# Nanobody design against an SCP2 domain-containing protein

Target, an SCP2 domain-containing protein: MNAKEKLRALVEKMNREPAHIAEEKDRVFQFDLKESGSIQVQFKDGKAYMIEEATEEPNVTLKMNDESFIKMLNDDLNTTMAFMSGKLKVDGSMGLAMKLQQLVKEYKEVS

Starting nanobody, numbered sequentially along the chain: QVQLQESGGGLVQAGGSLRLSCATSTHLSSLIGVAWFRQAPGKEREFVAVLVWALDATDYANSVKNRFTISRDNAKNTVYLQMNSLKPEDTAVYYCAALEKGDPPRYPSTYNNWGQGTQVTVSS

Predicted starting complex, target first:
Amino acid sequence: MNAKEKLRALVEKMNREPAHIAEEKDRVFQFDLKESGSIQVQFKDGKAYMIEEATEEPNVTLKMNDESFIKMLNDDLNTTMAFMSGKLKVDGSMGLAMKLQQLVKEYKEVS
Amino acid sequence: QVQLQESGGGLVQAGGSLRLSCATSTHLSSLIGVAWFRQAPGKEREFVAVLVWALDATDYANSVKNRFTISRDNAKNTVYLQMNSLKPEDTAVYYCAALEKGDPPRYPSTYNNWGQGTQVTVSS
């Protein structure tokens, strides 16, 4: 699956089993992917929305290549090491970047 | 704007140790981290070490790994670079720089706020 397909699958999974996002504050995560361009995920009222044209004001922007993004969605990317090595740039809250990593880990257990 | 002041440089014999200090004008919590760079005569400024407290993580240049240790004292708003087993090739001006945004910490272009530098000279 490519980066967009992987993200779409995660967002669909979140909405099927919304327990892990039910208490998430309304937020916009932006992903600036070197190959696929900018994509957003909006959390609103306990649901997740994939926005393929970056039209919303982001609370945090994560910048990386598509390969690293796919690894992150597979819980195969150490986000700290990616940041330290320069594979990941974070514009905005580091706490939100860590929160995303935790959400990905939680949804790894969801079929 | 954050201001940084290095101290602790000097002349030391090869195999010796020094501890550099980087005092900041603000609470360390207002920064993401602090990095150390060094510049030898005729060379470009090169990465030495970084401490990123938001991630509780450190990183080091390969040339100093296992010899240098970066740490901090929040009460004193100070970051330290403990330099052990010093070699003549460690001779340089050492600069600290404030990591204020989530840009990659190894690149000098990431940093807008630098100290004035402290000279370290390692004699054979």

All structures and binding effects described here are computed predictions, not measurements.

Round 1. L99I, in the nanobody's CDR3, is predicted to weaken binding. L99 only grazes target F83, and the isoleucine variant cannot be placed reliably on the target. Branching closer to the backbone may fit this spot poorly, though so light a contact explains little. The starting design remains the current lead.

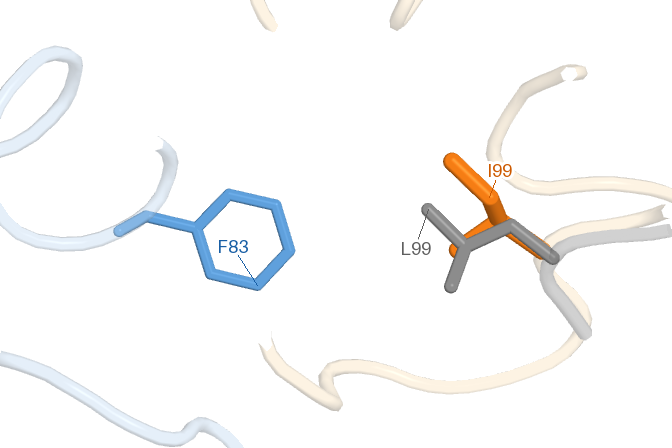
L99I near target F83, with the old side chain in gray, the new one in orange and target residues in blue, as in all the close-ups. Only one of the repeated predictions is pictured each time, with dashes for its possible hydrogen bonds; the text counts only contacts that most of the models share.

Round 2. Predicted binding weakens with G102D, also in CDR3. G102 makes a backbone-to-backbone hydrogen bond with target V90, a strand residue, whereas the aspartate variant has no dependable bound model. A negative charge may be unwelcome beside hydrophobic target residues and the acidic target D91. The mutation is dropped.

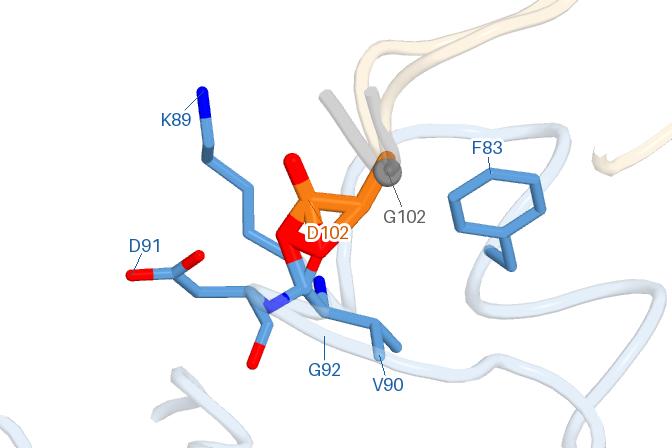
G102D with target F83, K89, V90, D91 and G92.

Round 3. The CDR3 mutation P105Y is expected to weaken binding. P105 rests against F83 and M84, both in a target helix; with tyrosine, how the nanobody sits becomes uncertain. Proline offers a compact nonpolar ring and restrains the backbone, and a large, rotatable aromatic group probably replaces neither feature. Proline stays.

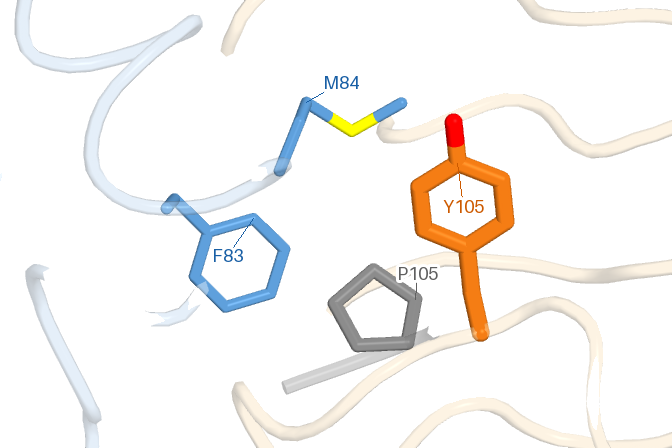
P105Y beside target F83 and M84.

Round 4. With P105S, the prediction is again weaker binding. Proline's packing on target F83 and M84 gives way to a complex that cannot be modelled with confidence. Since small serine and large tyrosine both fall short, the ring's shape or rigidity seems to matter more than size alone. The current lead is unchanged.

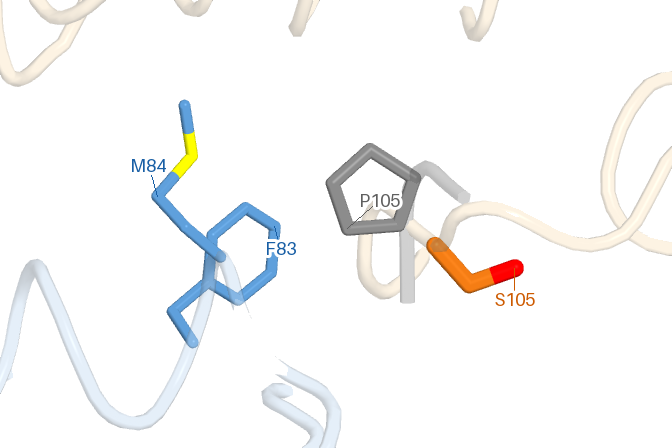
P105S, with the variant laid onto the earlier design's pose, beside target F83 and M84.

Round 5. G102N is predicted to strengthen binding. In place of glycine's backbone bond to target V90, N102 packs against target F83, V90 and M94 and hydrogen-bonds to the backbone of G92, in a target loop. Nanobody V50 also gains contact with target M84. Asparagine is about the size of aspartate but neutral, so it plausibly fills this space without the cost of burying a charge. This variant becomes the current lead.

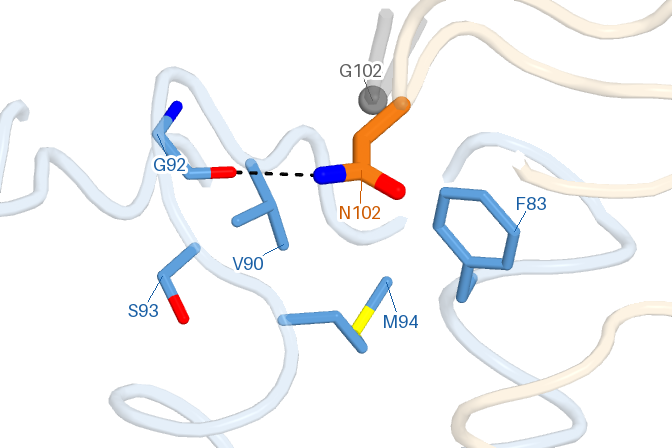
G102N among target F83, V90, G92, S93 and M94.

Round 6. In CDR2, D59E weakens predicted binding. Both aspartate and glutamate lie against target M84, and the variant even adds a hydrogen bond from nanobody Y107 to the backbone of target S85. These contacts do not account for the loss, and they show that an extra hydrogen bond need not mean a better design. D59 is retained.

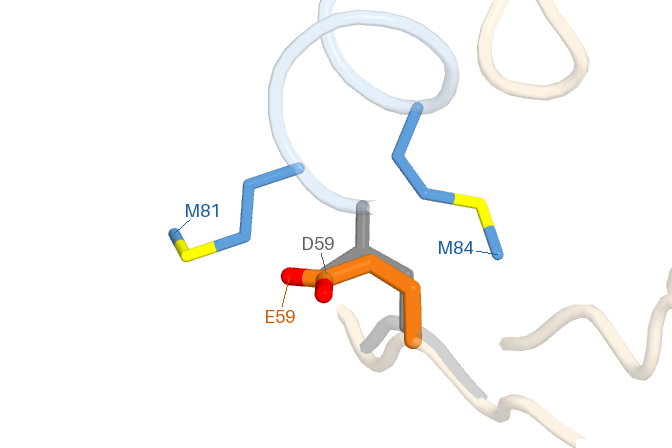
D59E near target M81 and M84.

Round 7. D59G is predicted to weaken binding sharply. Glycine removes the side chain that meets target M84, and no trustworthy bound arrangement emerges. Lost packing and a more flexible CDR2 could both contribute. The current lead keeps its aspartate.

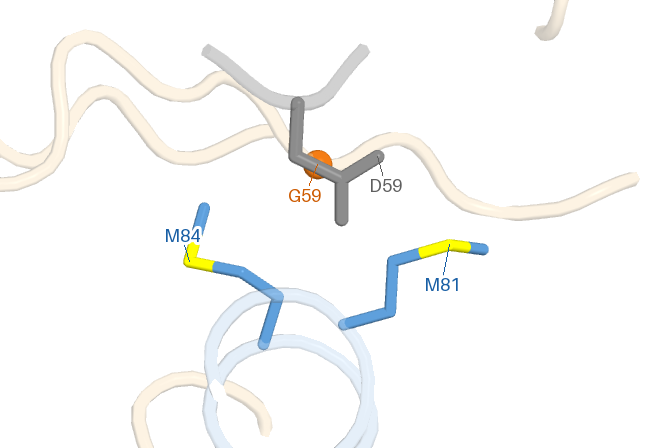
D59G near target M81 and M84.

Round 8. A large drop in predicted binding follows N102M. Asparagine touches target F83, V90 and M94 and bonds to the backbone of target G92, while the methionine variant's position is unresolved. Flexible methionine has no hydrogen-bond donor in its side chain, and its result suggests that hydrophobicity alone is not enough here. N102 stays.

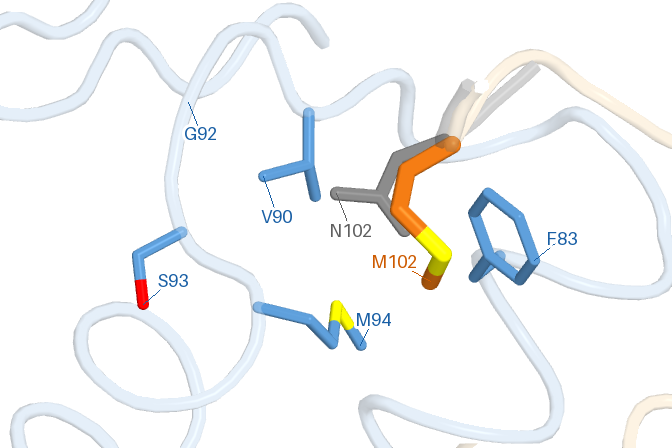
N102M among target F83, V90, G92, S93 and M94.

Round 9. P105V is expected to weaken binding greatly. Valine is nonpolar and close to proline in size, yet the model no longer settles on a placement that could replace proline's contacts with target F83 and M84. Together with tyrosine and serine, this points to a need for the proline ring itself, perhaps to hold CDR3 in shape. The mutation is discarded.

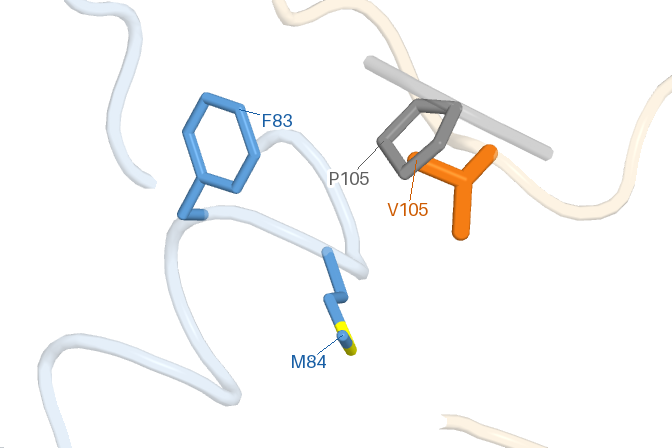
P105V beside target F83 and M84.

Round 10. Predicted binding is much weaker with L55V, in CDR2. L55 reaches across target T80, F83, M94 and M98, a largely hydrophobic helical surface, and the valine variant docks unreliably. The shorter side chain probably cannot span that surface. Leucine is kept.

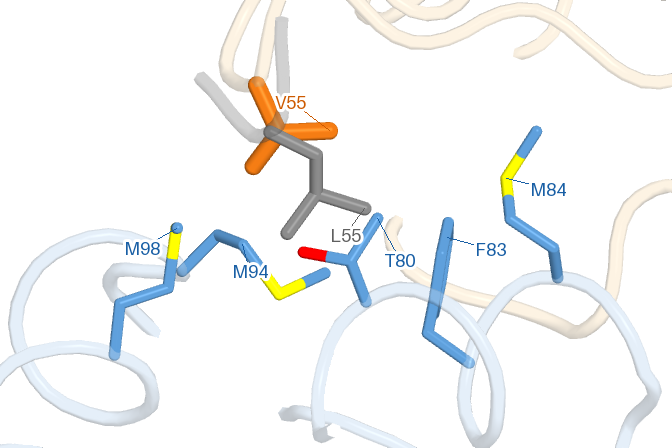
L55V with target T80, F83, M84, M94 and M98.

Round 11. R106M, in CDR3, is predicted to weaken binding substantially. R106 only brushes target M84, but the methionine variant yields no convincing complex. That marginal contact does not explain the size of the effect; the arginine may instead support the nanobody's own loop. The current lead stands.

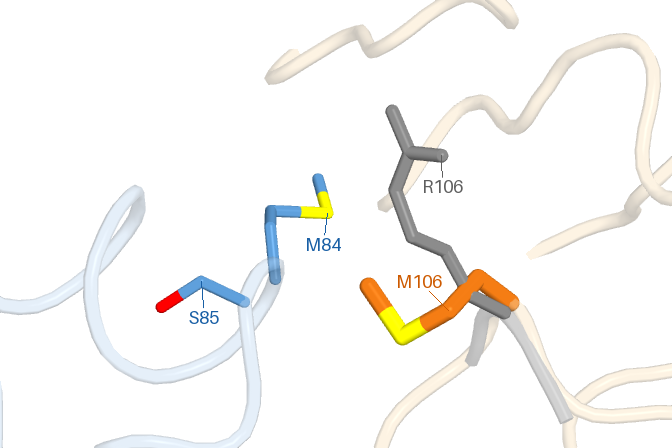
R106M near target M84 and S85.

Round 12. For T58V, in CDR2, the prediction is far weaker binding. T58 makes minimal contact with target M84, and with valine the binding geometry is uncertain. The two side chains are nearly the same shape, so the lost hydroxyl may matter within the nanobody, although the target contacts offer no explanation. Threonine remains.

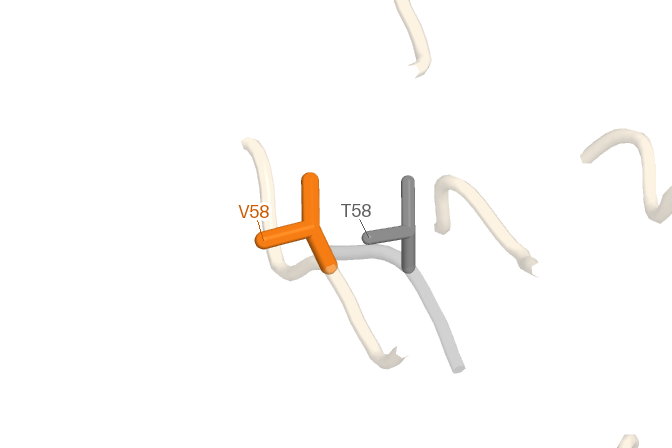
T58V, with no target residue close enough to be drawn.

Round 13. D59T strongly weakens predicted binding. D59 sits against target M84, whereas the threonine variant has no reliable placement. Glutamate, which preserves the acidic group, costs less than glycine or threonine, suggesting that both the charge and aspartate's length are useful. The mutation is not carried forward.

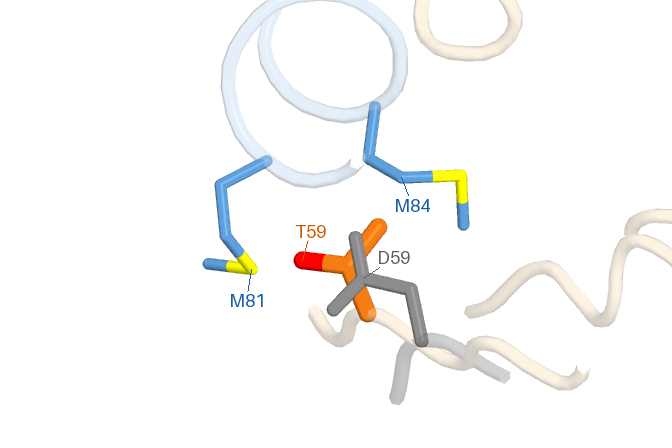
D59T near target M81 and M84.

Round 14. The CDR2 mutation V50I is predicted to weaken binding. Isoleucine contacts target M84 just as valine does, but nanobody L55 loses its contact with target T80. The extra carbon may nudge CDR2 away from its preferred fit. The current lead retains V50.

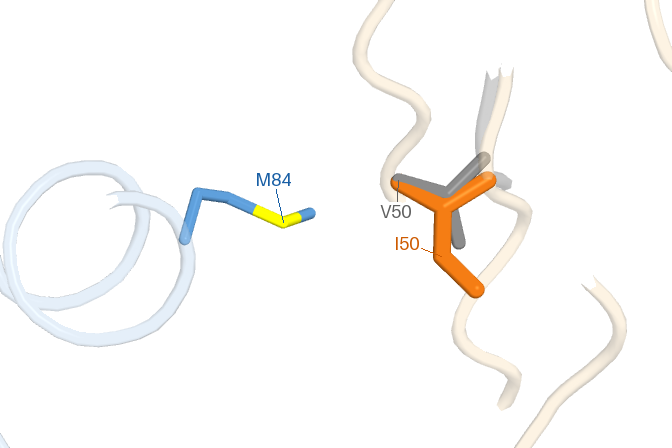
V50I beside target M84.

Round 15. N102W strengthens predicted binding. Tryptophan keeps the packing on target F83, V90 and M94, and exchanges the hydrogen bond to target G92 for a backbone-to-backbone bond with V90. Elsewhere, nanobody A57 now meets target M84 and L99 packs against target F83. Nanobody V50 loses contact with target M84, and both A54 and L55 lose target M94. The broad, rigid ring may cover this hydrophobic patch in a way that flexible methionine cannot, and like asparagine it is neutral. The W102 variant becomes the current lead.

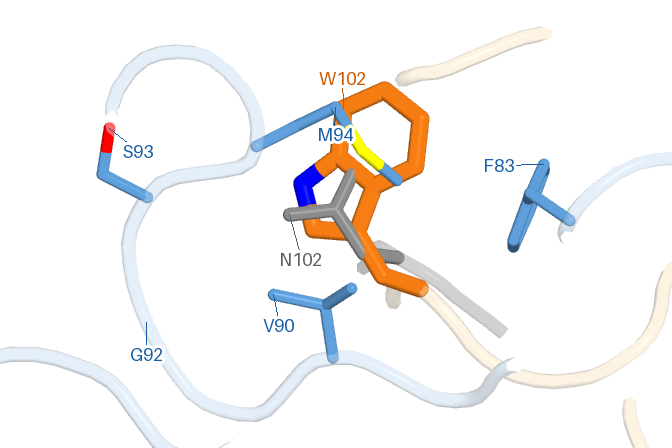
N102W among target F83, V90, G92, S93 and M94.

Round 16. D103L, in CDR3, is predicted to strengthen binding. D103 forms a salt bridge with target K89 in the starting design, but in the current lead it only skims target F83 and K89. L103 packs against K89, probably along the hydrocarbon part of the lysine. With the salt bridge already gone, giving up the charge likely costs little. The mutation is kept.

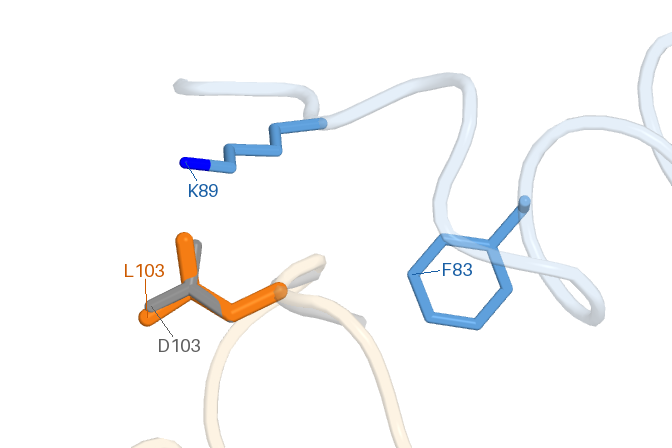
D103L beside target F83 and K89.

The best design overall carries G102W and D103L relative to the start. It is predicted to bind far more strongly than the starting nanobody, and its interface is modelled with moderate confidence.

Final nanobody: QVQLQESGGGLVQAGGSLRLSCATSTHLSSLIGVAWFRQAPGKEREFVAVLVWALDATDYANSVKNRFTISRDNAKNTVYLQMNSLKPEDTAVYYCAALEKWLPPRYPSTYNNWGQGTQVTVSS

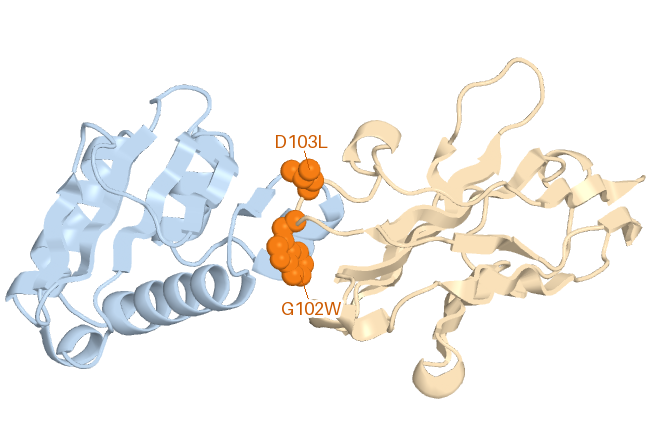
The whole final complex, with the target in pale blue, the nanobody in pale orange and the side chains that differ from the start as orange spheres.

Against this target, the predictions favor nonpolar packing centered on target F83 and M84. From CDR2, V52 covers both, A57 meets M84, and L55 extends over target T80, F83 and M98. From CDR3, L99 contacts target F83, P105 lies on F83 and M84, and P104 rests on target G86 and K89.

At nanobody position 102, the predictions favor tryptophan, which covers target F83, V90 and M94 while its backbone bonds to V90. Asparagine is the next best option tried, and aspartate and methionine are disfavored. Alongside W102, leucine at 103 suits target K89 better than aspartate does.

The predictions also favor keeping proline at nanobody position 105, leucine at 55 and 99, and aspartate at 59, and they disfavor enlarging V50 to isoleucine. Nanobody T58 and R106 appear best left alone despite their minimal contact with the target: a residue at the edge of this interface is not necessarily free to change.